Mutating a nanobody against a bacterial monooxygenase

Target, a bacterial monooxygenase (possibly one domain of it): MIIALVQIPLDGPKRDHQAVIDQSLESTRIFHKVQGLRRKYYLNSAAGGGGIYEFATRADAEAWFNDGWADWMEGRFGVRPTLTLFDNPVVLDNERDEVRVDGAPVTPPWAEDA

Starting nanobody: QVQLQESGGGLVQAGGSLRLSCTTSGFDSLLIFSSWFRQAPGEEREFVGEIDILFGNTRYADSVKGRFTISRDNAKNTFYLQMNSLKTEDTAVYYCARAPPNTPRGYSSSRYDPWGQGTQVTVSS

Backbone model:
Amino acid sequence: MIIALVQIPLDGPKRDHQAVIDQSLESTRIFHKVQGLRRKYYLNSAAGGGGIYEFATRADAEAWFNDGWADWMEGRFGVRPTLTLFDNPVVLDNERDEVRVDGAPVTPPWAEDA
Amino acid sequence: QVQLQESGGGLVQAGGSLRLSCTTSGFDSLLIFSSWFRQAPGEEREFVGEIDILFGNTRYADSVKGRFTISRDNAKNTFYLQMNSLKTEDTAVYYCARAPPNTPRGYSSSRYDPWGQGTQVTVSS
Repeated sequence: MIIALVQIPLDGPKRDHQAVIDQSLESTRIFHKVQGLRRKYYLNSAAGGGGIYEFATRADAEAWFNDGWADWMEGRFGVRPTLTLFDNPVVLDNERDEVRVDGAPVTPPWAEDA
Repeated sequence: QVQLQESGGGLVQAGGSLRLSCTTSGFDSLLIFSSWFRQAPGEEREFVGEIDILFGNTRYADSVKGRFTISRDNAKNTFYLQMNSLKTEDTAVYYCARAPPNTPRGYSSSRYDPWGQGTQVTVSS
């Protein structure tokens, strides 16, 4: 599992909430078809925008985050994004009441706490 | 299946203007780049310009900046190349093409698919 953190530093006021929603919804037409992308969080802040992407494999993440991607993002926002890929070896998922190690459910260490 | 059809080519005097159209049939939400290329006889196919149809951003080859403009009409599934201040060097077959947003540029036109069949533009002195 790979987490990609993309940050888009933007000068000026925080982007309008509804404008971000509208643009983000249009972009889901693309991202729902991206190979290996499991989840994307679309982000907005006073310091700019960004995204958090959950990919199944590093190969899938690197296939998406290529030279063309960086050019596309710069064309959209007028600034070059930053990208950091993180290994994501452990997930605590309280909504599903599970712990995953390398994408597989494991017995949590607290399962025996009473 | 997405298909493209160019129109609007022809003969024009140097310094003149011409507008090319590319009409799209079919739908693929990954094909958000709408691009123009050109090929003169004996030359390789050359990038001209491109629009992101989802967000509206454009870019152009240095040789055409300030003279050529890409625009779109979503209601007609058509995008345009407006060519102003035409030069004899602009003589070529002009092609429209589509690509996904993360298409590497500068090294491979193979990521552009589909292509139109081309329309001839001839600029006379």

The site is mostly helical, spanning target Q23 to K33 and A63 to R76. Numbering is sequential along each chain and follows no antibody scheme. Binder L30, I32, L54 and P101 gather around target I30, while binder I32, F33, F55 and P101 lie against target W72, which also hydrogen-bonds to binder D52. Binder S29, N57 and N102 hydrogen-bond to the target backbone. All structures and changes in binding here are computed, not measured.

F33M+G106R, applied to the starting nanobody, yields a much tighter predicted binder. In CDR1, M33 only grazes target W72, where the phenylalanine sat firmly. In CDR3, R106 replaces a glycine with no steady contact and forms a salt bridge with target D67, while the bridge from binder D28 to target K33 disappears. The new charge pair may help, but neither mutation is tested alone. Both carry forward as the running best.

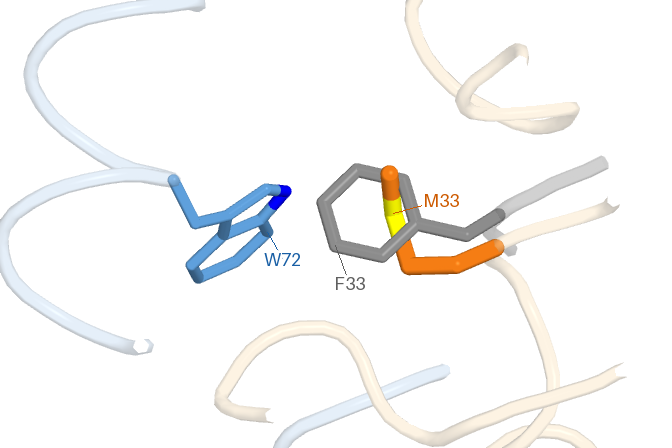
F33M beside target W72, with the old side chain gray, the new one orange and the target blue. Dashes in these pictures mark polar contacts in a single prediction; some don't hold up in repeat predictions, and the text doesn't count them.

The model suggests that S29A+S109A leaves affinity higher than before. In CDR1, S29 hydrogen-bonded to the backbone of target R29, whereas A29 just brushes target R29, I30 and K33. CDR3 position 109 has no lasting contact either way. The serine's hydrogen bond seems dispensable, though the contacts do not explain the gain. Both mutations are kept.

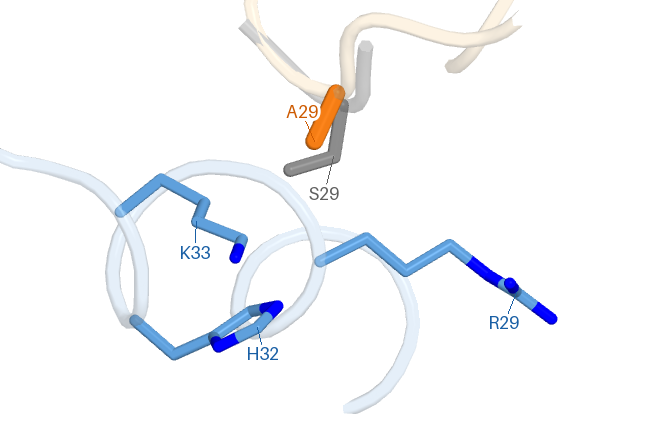
S29A with target R29, H32 and K33.

As far as predicted binding goes, A29L+N102S is highly detrimental. The variant cannot be placed reliably on the target, so its contacts are unknown. In the running best, CDR3 N102 hydrogen-bonds to the backbone of target A63 and W64, rests against W64 and W69, and bonds to N66 through its own backbone. Serine may be too short for this, or leucine too bulky for the glancing contact at binder position 29. The pair is dropped.

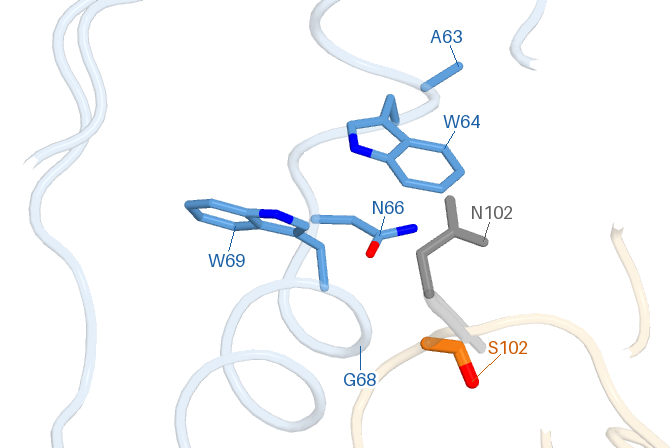
N102S laid onto the earlier pose, with target A63, W64, N66, G68 and W69.

The complex bearing S110E is predicted to be tighter than with the running best. Neither residue at this CDR3 position holds a contact with the target. The added negative charge could act on loop shape or over a distance, but the contacts offer no explanation. S110E joins the running best.

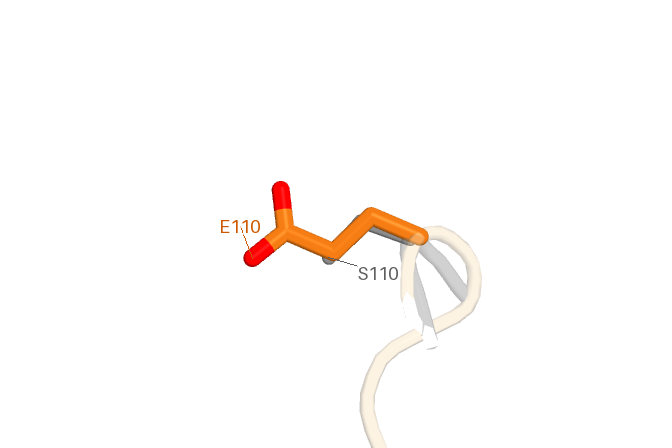
S110E, with no target residue near enough to draw.

If you make N102L, modelled binding goes down sharply. Leucine is close to asparagine in size but has no amide, and the hydrogen-bond network gives way to a faint touch on target G68. The nanobody shifts, with binder L30 and I32 leaving target I30 as binder F27 moves onto it. This single mutation suggests that the amide helps anchor the whole pose. N102 stays.

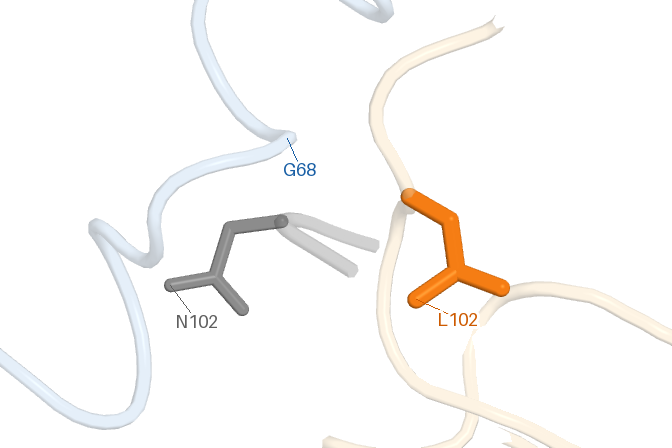
N102L near target G68, with the old binder laid onto the new pose.

L30F+N57F yields a much looser binder in the prediction. In CDR1, F30 keeps the leucine's contacts with target I30 and K33 and adds V34. In CDR2, F57 spreads over target W72, G75 and R76 but loses the asparagine's hydrogen bond to the G75 backbone. The extra contact apparently cannot offset a lost bond or an awkwardly fitting ring. Neither mutation is kept.

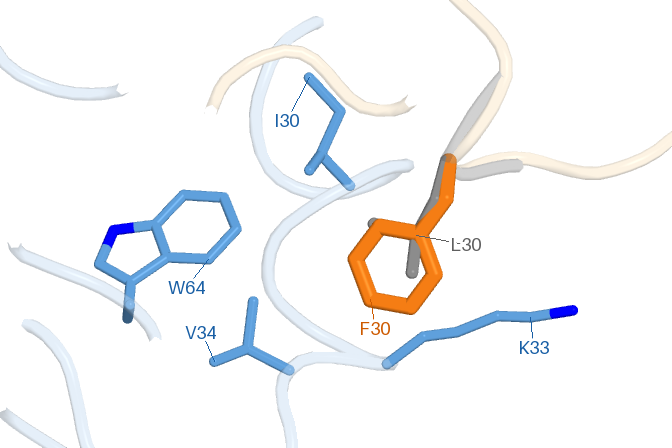
L30F with target I30, K33, V34 and W64.

The model suggests that N57T+P104R leaves affinity lower than before. Binder T57 still sits against target G75 but makes no backbone hydrogen bond, perhaps because its hydroxyl has less reach than the amide. In CDR3, R104 leans on target N66, where proline only skimmed N66 and G68. Removing proline may also loosen the loop, so either mutation could be responsible. The running best stands.

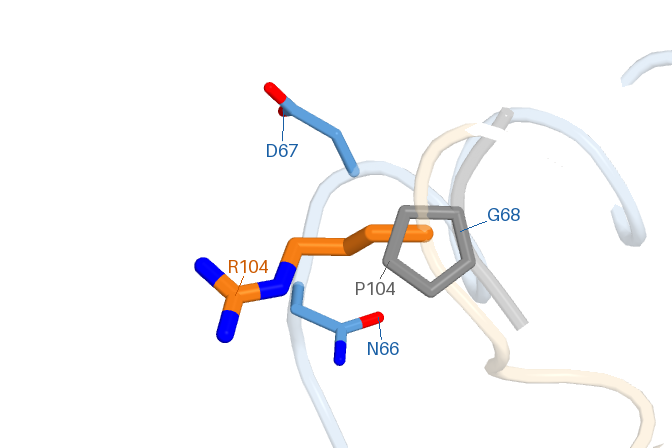
P104R with target N66, D67 and G68.

For computed binding, N57Q+P101E is strongly detrimental, and no dependable pose emerges. Glutamine lengthens the side chain that bonded to target G75. Glutamate puts a charge where the rigid, nonpolar CDR3 proline met target W72. Either could upset the fit, and both are discarded.

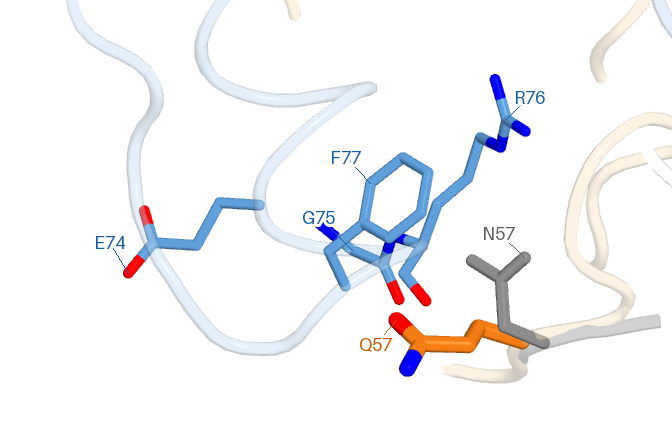
N57Q laid onto the earlier pose, with target E74, G75, R76 and F77.

The complex bearing L54I+R106S is expected to be looser than with the running best. CDR2 L54 nestles against target E26 and I30, while I54 only grazes these and R29. Binder R106 by now just brushes target G68, D71 and W72, without its earlier salt bridge, and serine loses even that. New contacts from binder A29, P101 and R105 apparently do not compensate. The pair is set aside.

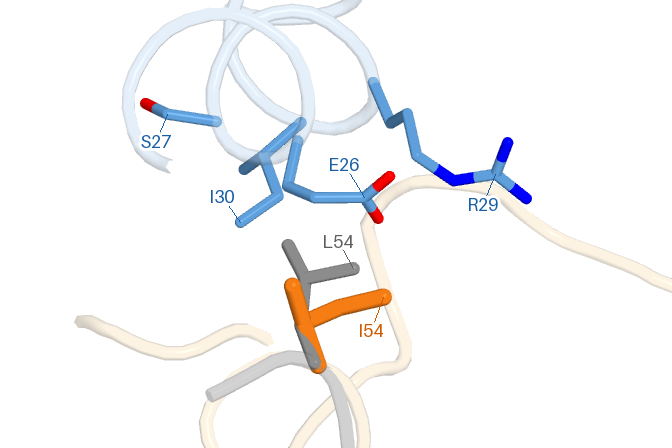
L54I with target E26, S27, R29 and I30.

If you make F55Y+P104L, predicted binding falls steeply. In CDR2, Y55 retains target W72 and R76 but trades S27 for M73. Binder L104 gains contact and a backbone hydrogen bond with target D71. Meanwhile binder I32 leaves target I30, and binder N57 loses its bond to target G75. The added hydroxyl may displace CDR2, though the lost proline could matter too. Neither carries forward.

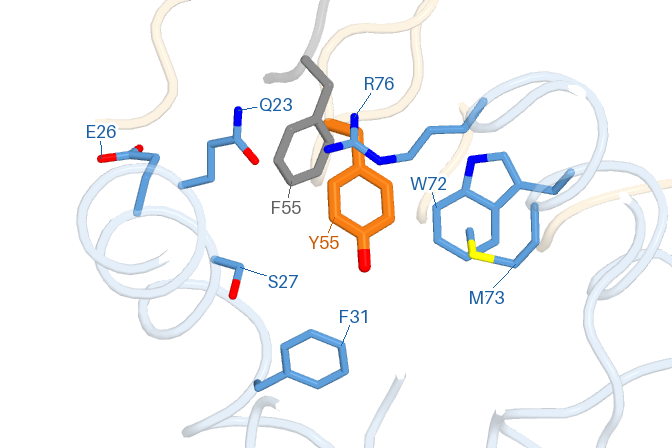
F55Y with target Q23, E26, S27, F31, W72, M73 and R76.

L54F+R106S, applied to the running best, yields a far looser modelled binder. Binder F54 meets target R29 and I30 instead of E26 and I30, and S106 again has no steady partner. Binder R105 gains a salt bridge with target D71, but binder L30 loses target I30, F55 loses target S27, and N57 loses its hydrogen bond. The drop exceeds that of L54I+R106S, suggesting that a ring at position 54 crowds its neighbours out of place. The variant is dropped.

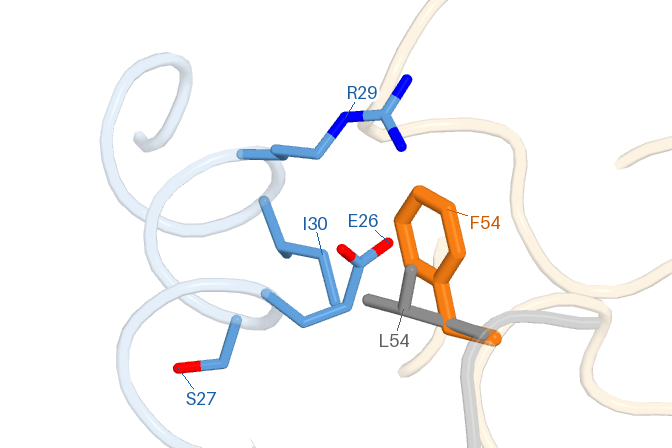
L54F with target E26, S27, R29 and I30.

The model suggests that D52N+L54F leaves affinity far lower, with no trustworthy pose. In CDR2, D52 hydrogen-bonds to target W72, and neutral asparagine may be a weaker acceptor. However, L54F has already appeared in a large loss, so the cost of removing the charge is unclear. Both original residues stay.

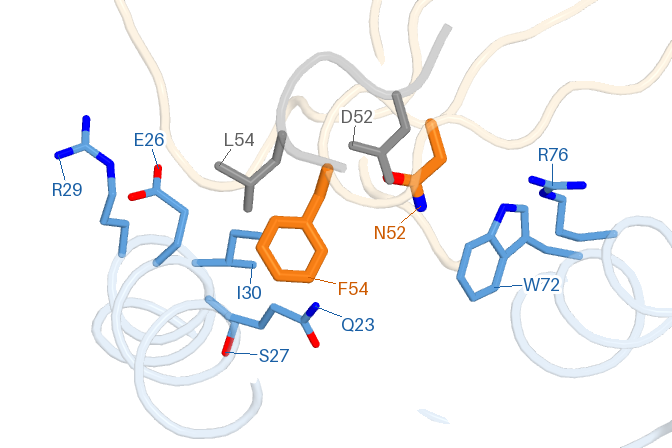
L54F and D52N with target Q23, E26, S27, R29, I30, W72 and R76.

As far as predicted binding goes, F27L+D52F is severely detrimental, and the binder's placement is uncertain. CDR1 F27 made only slight contact with target R29, although it may support its own loop. Phenylalanine at binder position 52 adds bulk and cannot reproduce the hydrogen bond to target W72, a plausible but unisolated cause. The running best is unchanged.

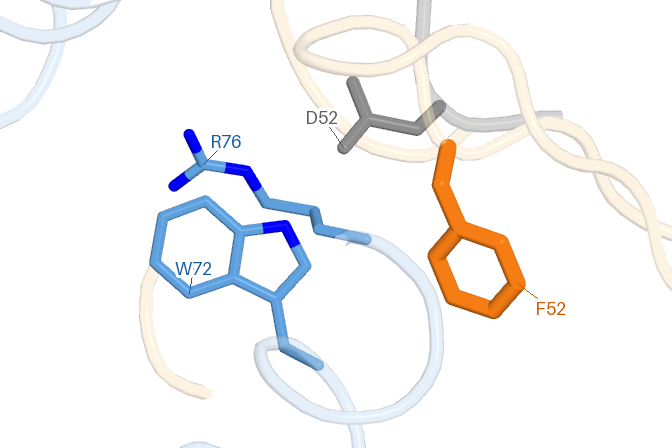
D52F laid onto the earlier pose, with target W72 and R76.

The complex bearing L54I alone is predicted to be looser than with the running best. Here isoleucine retains target E26 and I30, and binder A29, P101 and R105 gain contacts, so the contacts do not account for the loss. Branching nearer the backbone may simply fit less well. L54I could thus explain the decline of L54I+R106S without any cost from R106S. L54 stays.

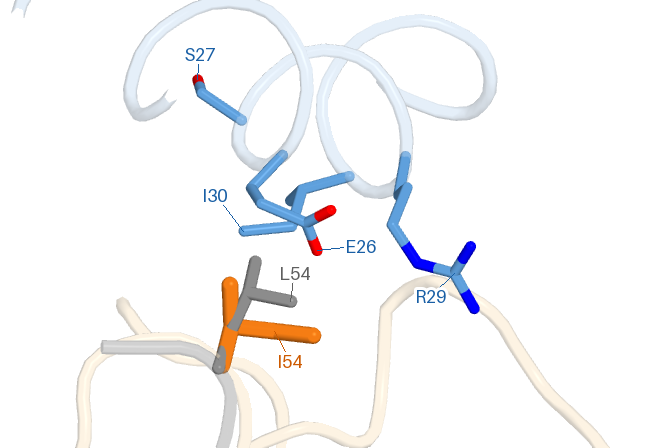
L54I as a single mutation, with target E26, S27, R29 and I30.

If you make N57G+S108L, computed binding goes down. Glycine gives up both the hydrogen bond and the close contact with target G75, while CDR3 position 108 has no steady partner before or after. That makes N57G the likelier cause, though it is not tested alone. Neither is kept.

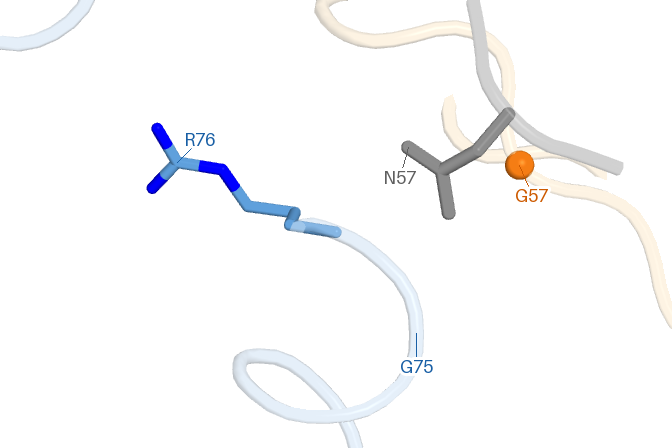
N57G with target G75 and R76.

L30Q yields a much looser predicted binder. Leucine lay against target I30 and K33, whereas glutamine ends up at target A63 in a shifted pose. Binder I32, L54 and F55 lose target I30, E26 and S27 respectively, while CDR1 finds new contacts elsewhere. A polar amide seems poorly suited to the nonpolar surface that leucine covered. L30 stays.

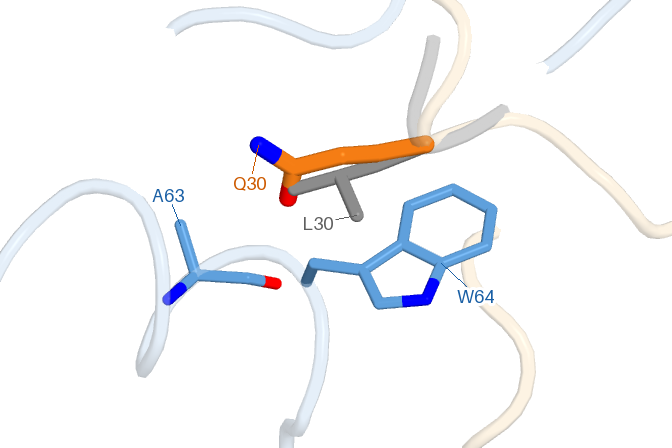
L30Q with target A63 and W64, with the old binder laid onto the new pose.

The best design overall carries S29A+F33M+G106R+S109A+S110E and is predicted to bind far better than the start, with a confidently modelled interface.

Final sequence: QVQLQESGGGLVQAGGSLRLSCTTSGFDALLIMSSWFRQAPGEEREFVGEIDILFGNTRYADSVKGRFTISRDNAKNTFYLQMNSLKTEDTAVYYCARAPPNTPRRYSAERYDPWGQGTQVTVSS

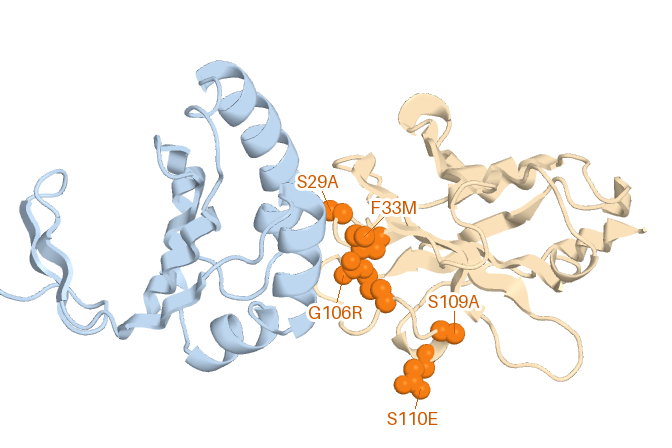
The final complex, with the target pale blue, the binder pale orange and the mutated side chains as orange spheres.

The predictions favor a nonpolar core over target I30 and W72, supplied by binder L30, I32, L54, F55 and P101. Leucine is preferred at both 30 and 54, with single mutations arguing against glutamine at 30 and isoleucine at 54. Around this core they favor short polar side chains that hydrogen-bond: binder N102 to the backbone of target A63 and W64, N57 to the backbone of target G75, and D52 to target W72. Of these three, only N102 is tested alone.

The predicted gains come from mutations outside that core, at binder positions 29, 33, 106, 109 and 110, with only S110E isolated and none holding a firm contact in the final model. The predictions therefore favor exploring the rim while avoiding polar residues in the core, aromatic rings in place of its leucines, and loss of the backbone-binding amides, even when a replacement touches more of the target.